# Shaping a nanobody against a dinitrogenase cofactor biosynthesis domain

The target is a dinitrogenase iron-molybdenum cofactor biosynthesis domain-containing protein from Bacillota.

Target sequence: MRIAIPVVSGEVFSPLANAEAFHFYEDDHGKIVREFLEPMEENGTDAAVGLLERYGIDALLCGTIDDTERTAVGMAGIMLFPGYSGKADDAALRFLSGSVVSDPNNHCNACGFKGACSLKDKGGCGGN

Starting nanobody, numbered sequentially along the chain: EVQLVESGGRLVRTGGSLRLSCAASGRTSSINLGGWFRQAPGKEREVVAAIDLPKGTTWHADFVKGRFTISRDNAKNTVYLQMNSLKPEDTAVYYCAASNNYYVLTSAFDYWGQGTQVTVSS

In silico complex, binder last:
């Protein structure tokens, strides 16, 4: 599995369009077998997604993500895992261990499943 | 429209095994992401595993890693959860979910099954 993290100074950065670089990790059976930093030469969502596609990224780990970024990443067929913060190396290790992170776009105050405030916009309001 | 129907939930003993199935029907050609979630009484619904349906790439939560395996059968439009070494803590309603996007969190899944009860006795 190939993982990308948008970074500034080695930390998870949002928005991904303005990251200084992407830190890439290649996972093999739960172990990082390769990693490197790829600087962004151009800013913007199209430049970021183009870089991810060039390197065959399977999963993007980020902090927050807006609708435009989410749509562009999704159109590239890249799994998106938001809610990370702090050092990129630590975020990669947490992800590879399977640690669950909070959805930064969680809307607990809309209609949703009773007993938990975790799904408000989709499952509780009748979903598509 | 996409409908998801889970099956296979039942009572099992600690250490037992169980396979859940999620059959998708309707307009399934645009579904890119499959997932299994669970909700125990009084707790938030939590992601158990996710699968990129075109590529077959999987992700498993740490509390099930090495015990549960998400898989797919594209010919049958079916996603599975193989559950081994079951513990009482795994007692929950298990939900299948699917999405047209690739955003791997509860709020982004568009289609949900009705849920299937898994009960693990001590």
């Amino acid at each position: 599995m190939r993982i990308a993290i948008p970074v500034v100074s080695g930390e998870v950065f949002s928005p991904l369009a303005n990251a200084e670089a992407f830190h890439f990790y290649e996972d093999d059976h739960g172990k990082i077998v390769r990693e490197f930093l790829e600087p962004m030469e151009e800013n913007g969502t199209d430049a970021a997604v183009g870089l991810l596609e060039r390197y065959g990224i399977d999963a993007l780990l980020c902090g927050t993500i807006d609708d435009t970024e989410r749509t562009a990443v999704g159109m590239a067929g890249i799994m998106l895992f938001p809610g990370y913060s702090g050092k990129a190396d630590d975020a990669a290790l947490r992800f590879l261990s399977g640690s669950v992170v909070s959805d930064p776009n969680n809307h607990c105050n809309a209609c949703g499943f009773k007993g938990a405030c975790s799904l408000k916009d989709k499952g509780g309001c009748g979903g598509n | 429209e996409v409908q998801l129907v889970e099956s296979g939930g039942r009572l099992v003993r600690t250490g037992g095994s169980l396979r859940l199935s999620c059959a998708a029907s309707g307009r399934t050609s645009s579904i890119n992401l499959g997932g299994w979630f669970r909700q125990a009484p009084g707790k938030e619904r939590e992601v158990v595993a996710a699968i990129d349906l075109p590529k077959g790439t999987t992700w498993h939560a740490d509390f099930v890693k090495g015990r549960f395996t998400i898989s797919r059968d594209n010919a049958k439009n079916t996603v599975y959860l193989q559950m081994n070494s079951l513990k009482p803590e795994d007692t929950a309603v298990y939900y299948c979910a699917a999405s047209n996007n690739y955003y791997v969190l509860t709020s982004a899944f568009d289609y949900w099954g009705q849920g299937t009860q898994v009960t693990v006795s001590s």

All structures and binding effects here are model predictions, and experiments might show something different.

## CDR3 and CDR2 along the target strand

The first variant makes Y102T in the starting design, our initial template (the best design so far). In CDR3, the binder's Tyr102 lies against target Gly74, Gly77, Ile78 and Met79, and its backbone hydrogen-bonds to that of Leu80, in a target strand. Y102T seems to diminish predicted affinity sharply. The variant has no reliable bound structure, but the ring's broad contact probably matters in this template.

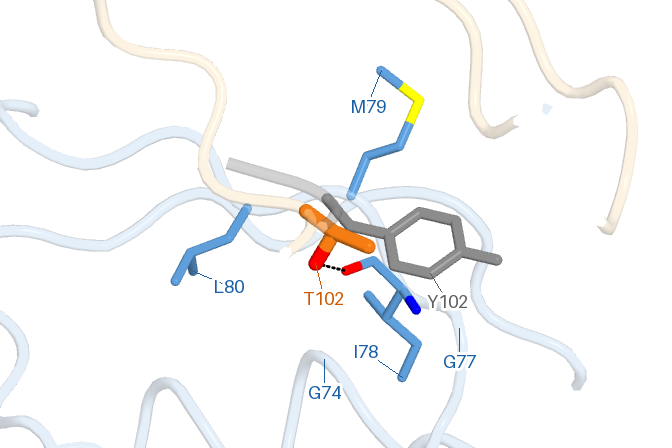
Y102T is shown with the old side chain in gray, the new in orange, and target Gly74, Gly77, Ile78, Met79 and Leu80 in blue. Here and below, any dashes link polar atoms that lie close in one sampled model; the description keeps to bonds found in a majority of the models.

D52L changes the binder's Asp52, a CDR2 residue resting against target Met79. The predicted verdict on this variant is detrimental. Leucine might seem a natural partner for methionine, yet no dependable binding geometry emerges. Its bulkier branched end may fit this spot poorly.

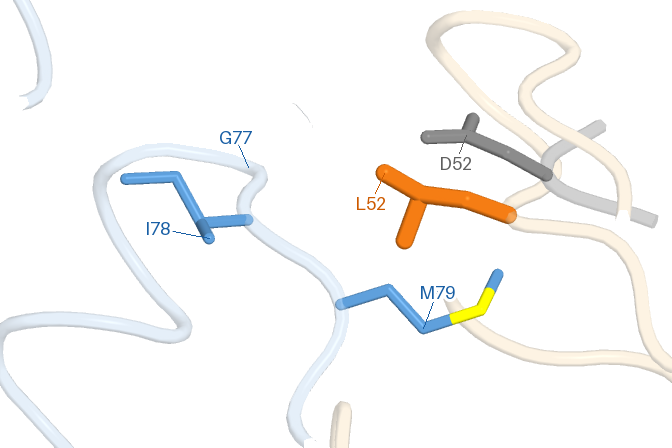
D52L is shown beside target Gly77, Ile78 and Met79.

K55R+Y102T again removes the ring lying over target Gly74 and Met79, and also replaces the binder's Lys55, which hydrogen-bonds to the backbone of target Gly77. Predicted binding after K55R+Y102T is greatly reduced. The nanobody cannot be placed with confidence, so arginine apparently does not make up for the missing tyrosine.

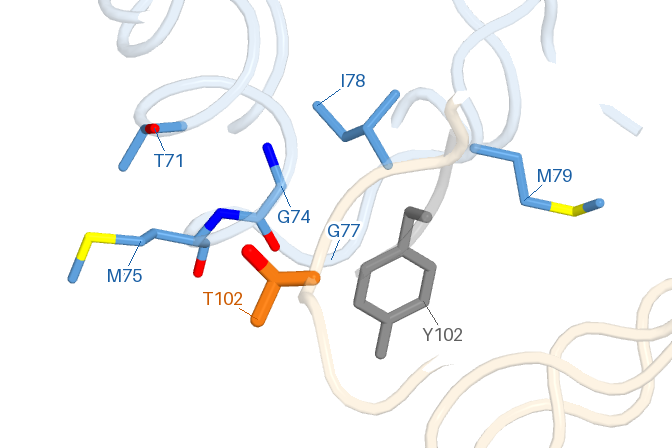
Y102T, with the variant overlaid on the template's pose, is shown near target Gly74, Met75, Gly77 and Met79.

P54R+K55R+T57I alters CDR2. The binder's Pro54 has no lasting target contact, Lys55 bonds to target Gly77, and Thr57 touches target Met1 and Met79. The computed call on this combination is worse. The new contacts are uncertain, and the loss cannot be assigned to one mutation, although together they may change the loop's shape.

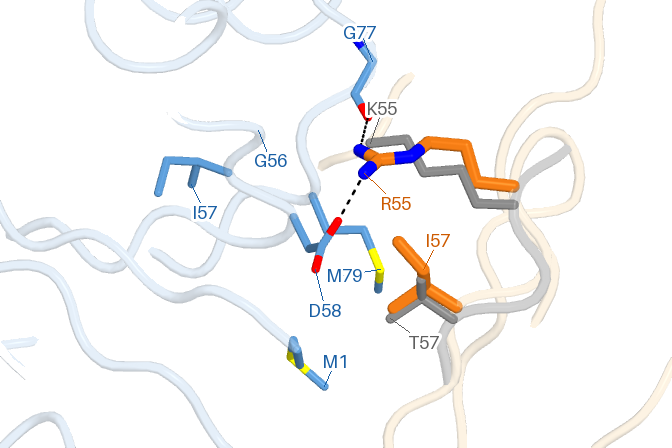
K55R and T57I are shown with target Met1, Ile57, Asp58, Gly77 and Met79.

V104S+S107R returns to CDR3. The binder's Val104 sits against target Met79 and Phe81 and pairs its backbone with target Leu80, while Ser107 hydrogen-bonds to target Asp103. Taken as a pair, these mutations appear to disfavor modelled binding strongly. No convincing complex results. Serine may be too small and polar for that hydrophobic surface, or arginine too long for its place. The starting design remains the template.

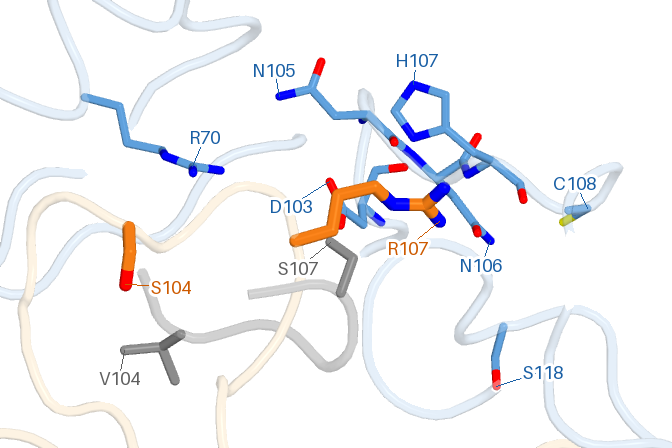
V104S+S107R, overlaid on the template's pose, is shown with target Arg70, Asp103, Asn105 and Asn106.

## CDR3 between the target's helix and strand

K55R+Y103V changes the binder's Lys55, bonded to target Gly77, and its Tyr103. That tyrosine contacts target Ile65, Arg70, Leu80 and Pro82 and hydrogen-bonds to target Asp103. The pair seems to enhance predicted affinity, and this variant becomes the template.

The nanobody shifts on the target. Its Val103 keeps target Arg70, Leu80 and Pro82 but gives up the other contacts, while its Arg55 bonds to the backbones of both target Ile57 and Gly77. A compact side chain may let CDR3 settle differently, and arginine offers more hydrogen-bond donors than lysine. Neither effect is isolated.

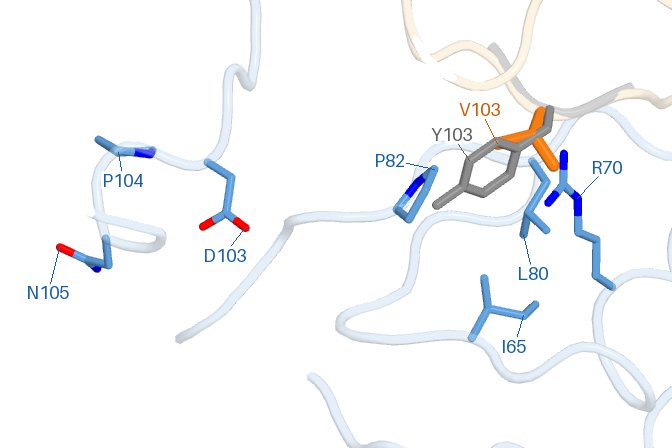
Y103V is shown among target Ile65, Arg70, Leu80, Pro82 and Asp103.

S99A+Y102T+L105Q lies wholly in CDR3. The binder's Ser99 makes no steady contact, Tyr102 still covers target Gly74 and Gly77 through Met79, and Leu105 touches target Pro82. Predicted binding after these mutations is essentially unchanged, and the template is kept.

The binder's Thr102 retains the backbone pairing with target Leu80 and adds a hydrogen bond to the backbone of target Ile78. Its Gln105 meets target Pro82 and Asp103, while Ala99 stays out of contact. Threonine is therefore tolerable here, perhaps because of neighboring Val103 and the shifted pose, though the accompanying mutations could also compensate.

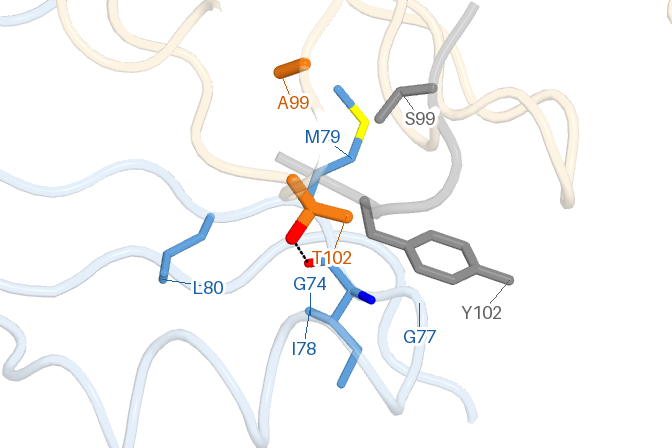
Y102T and S99A are shown with target Gly74, Ile78, Met79 and Leu80.

Y102Q+L105R replaces the same binder tyrosine, along with the leucine on target Pro82. The computed call is far worse, and the bound arrangement is unresolved. Glutamine may supply neither tyrosine's flat surface nor threonine's short-reach hydroxyl, but the new arginine could equally be responsible.

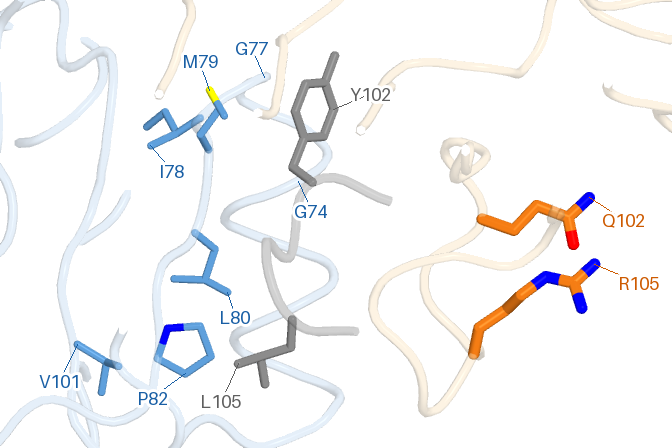
Y102Q+L105R, overlaid on the template's pose, is shown with target Gly74, Met79, Leu80 and Pro82.

D52A+Y102T+A108E spans both loops. The binder's Asp52 and Tyr102 both touch target Met79, the tyrosine also covering the adjoining glycines, whereas Ala108 has no regular partner. Taken together, the mutations appear to favor modelled binding, and all three enter the template.

The binder's Glu108 forms a salt bridge with Arg70 on a target helix. Its Thr102 touches target Gly74 and bonds to the backbones of Ile78 and Leu80, while its Ala52 only grazes target Gly77 and Met79. Elsewhere, binder Thr57 gains target Asp58, binder Trp59 gains target Met79 and Val100, and binder Arg55 loses its bond to target Gly77. The charge pair and the room freed by smaller side chains are both plausible contributors.

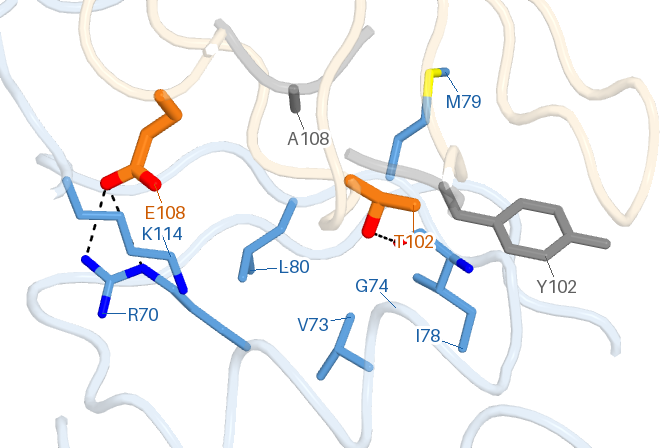
Y102T and A108E are shown with target Arg70, Gly74, Ile78 and Leu80.

## CDR2 and the surface around target Met79

W59Y+E108P changes the binder's Trp59, which lies across target Met79, Phe81, Phe95 and Val100, and the glutamate paired with target Arg70. It seems to diminish predicted affinity severely, leaving no trustworthy pose. Tyrosine offers less surface to the hydrophobic patch, while proline removes the charge and constrains CDR3. Either could explain the loss.

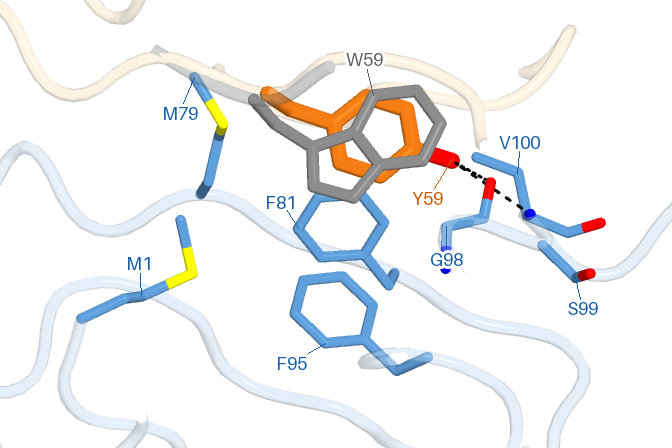
W59Y is shown against target Met79, Phe81, Phe95 and Val100.

A52W+T57V replaces the binder's Ala52, in glancing contact with target Gly77 and Met79, and Thr57, which rests on target Asp58. The predicted verdict is strongly detrimental. Binder Trp52 now presses on target Gly77 and Met79, and binder Val57 on target Asp58 and Met79, but the nanobody moves. Its Arg55 trades the backbone bond to target Ile57 for one to Gly77, and its Trp59 loses target Met79 as Thr102 gains it. The added bulk probably displaces useful contacts.

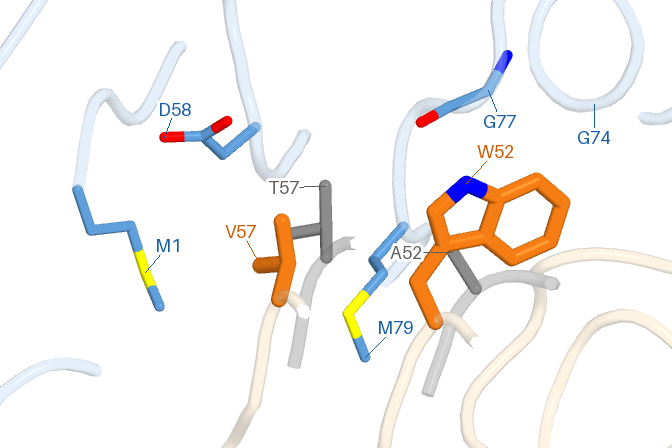
A52W+T57V is shown with target Met1, Asp58, Gly77 and Met79.

P54R changes only the binder's Pro54, which has no persistent contact with the target. Predicted binding after P54R is improved, and the mutation is carried forward. Binder Arg54 lies against target Met75 and Gly77 without a salt bridge, so the benefit may come from its reach or from releasing proline's constraint. The same mutation was part of an unfavorable combination in the starting design, which shows how a group can obscure what one member offers in another setting.

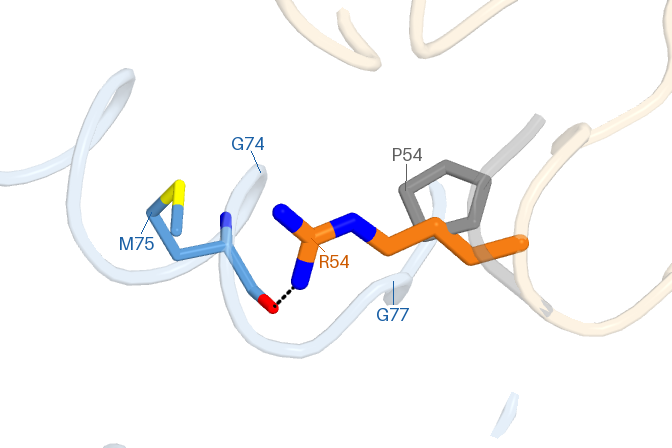
P54R is shown beside target Gly74, Met75 and Gly77.

A52W now comes alone, in a template where binder Ala52 sits against target Met79. Taken on its own, it appears to disfavor modelled binding heavily. Binder Trp52 contacts target Gly77 instead, and the pose changes. The binder's Thr57, Val103 and Thr106 lose contacts with target Asp58, Ile65 and Asp103 respectively, although its Leu105 gains target Pro104. Together with D52L, this suggests that position 52 has little room to spare.

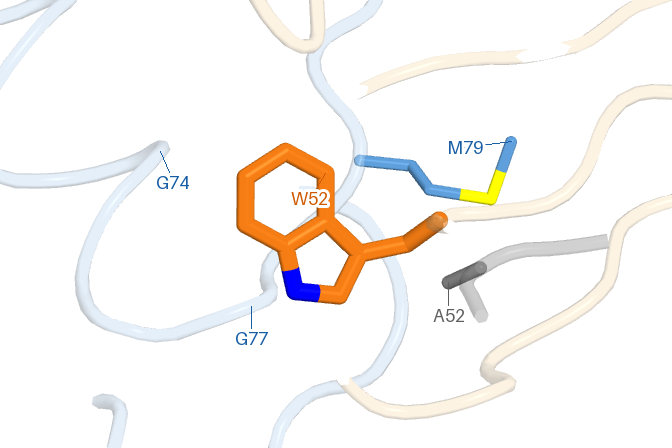
A52W is shown near target Gly74, Gly77 and Met79.

## The flanks near target Pro82 and Asp58

L105Q replaces the binder's Leu105, which in this template touches target Pro82 and Asp103. The computed call is no real difference, so leucine stays. Glutamine keeps both contacts, suggesting that this position accepts a polar side chain of similar size.

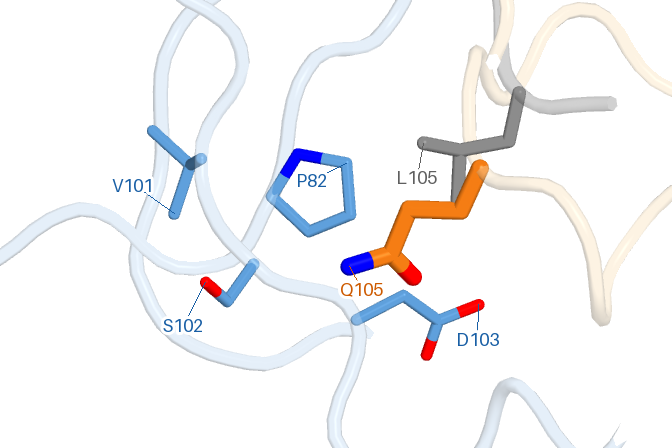
L105Q is shown with target Pro82, Val101, Ser102 and Asp103.

G34V+T57I changes the binder's Gly34, a CDR1 residue with no stable target contact, and Thr57, now against target Asp58 and Met79. The pair seems to enhance predicted affinity and joins the template. Binder Val34 still has no target partner, and binder Ile57 touches only target Asp58. The binder's Leu105 and Thr106 also lose target Asp103, and Thr106 loses target Asn106. These contacts do not explain the gain; valine might steady the nanobody internally, but that is conjecture.

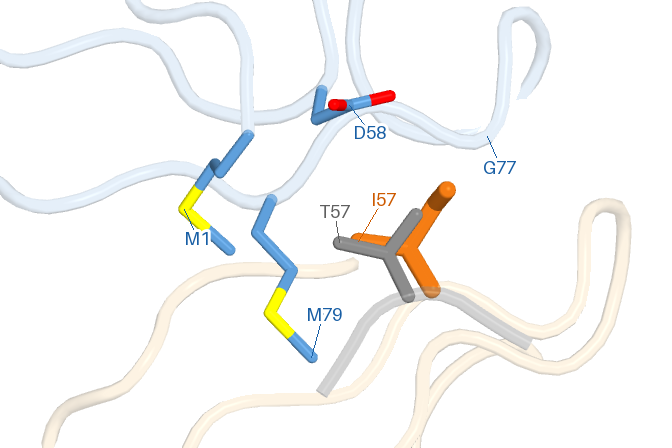
T57I is shown with target Met1, Asp58, Gly77 and Met79.

R54K+R55N replaces adjacent CDR2 arginines. Binder Arg54 rests on target Met75 and Gly77. Binder Arg55 bonds to the backbone of target Ile57, forms a salt bridge with target Asp58 and touches target Gly77. The predicted verdict is highly detrimental. Binder Lys54 still contacts target Met75 and bonds to its backbone, but binder Asn55 makes only a bond to the backbone of target Gly77. Losing charge and reach at position 55 is a likely cause, though the lysine may contribute.

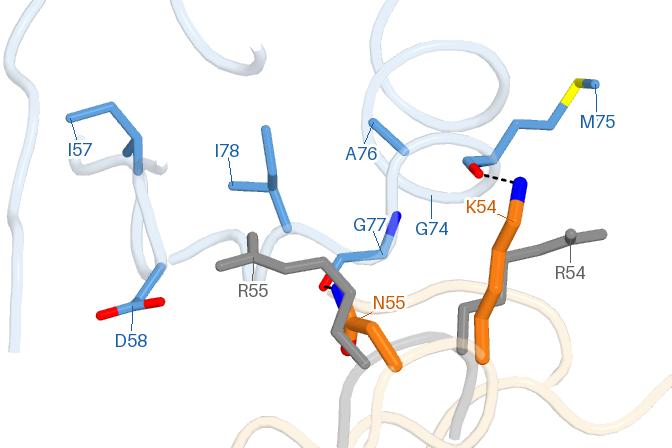
R54K+R55N is shown with target Ile57, Asp58, Met75 and Gly77.

## The whole interface

The best design carries G34V+D52A+P54R+K55R+T57I+Y102T+Y103V+A108E. It is predicted to bind far better than the starting nanobody, and its interface is modelled with confidence.

Final sequence: EVQLVESGGRLVRTGGSLRLSCAASGRTSSINLVGWFRQAPGKEREVVAAIALRRGITWHADFVKGRFTISRDNAKNTVYLQMNSLKPEDTAVYYCAASNNTVVLTSEFDYWGQGTQVTVSS

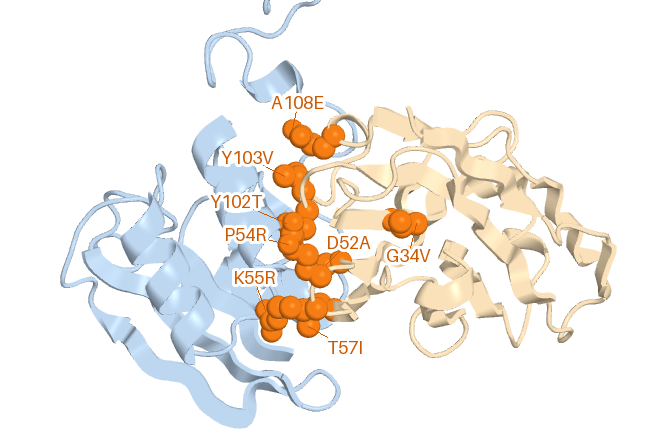
The final complex is shown with the target in pale blue, the binder in pale orange and the mutated side chains as orange spheres.

The predictions favor a CDR3 that pairs its backbone with target Leu80 through binder positions 102 and 104. Around that pairing, valine at 103 fits against target Ile65, Arg70, Leu80 and Pro82, valine at 104 covers target Phe81, and glutamate at 108 complements target Arg70. Threonine at 102 adds a bond to target Ile78, but it is tolerated only in variants that also carry Val103 and other changes. Binder position 105 accepts leucine or glutamine.

In CDR2, the predictions favor tryptophan at 59 over the target's hydrophobic patch, a small residue at 52 beside target Met79, and arginines at 54 and 55 reaching target Met75 and Asp58 respectively. Of the retained mutations, only P54R shows its benefit in isolation.

The clearest things to avoid are bulk at binder position 52 and threonine at 102 while Tyr103 remains. With less certainty, because those mutations came in pairs, the predictions also argue against making Val104 polar, shrinking Trp59, or removing the charges at binder positions 55 and 108.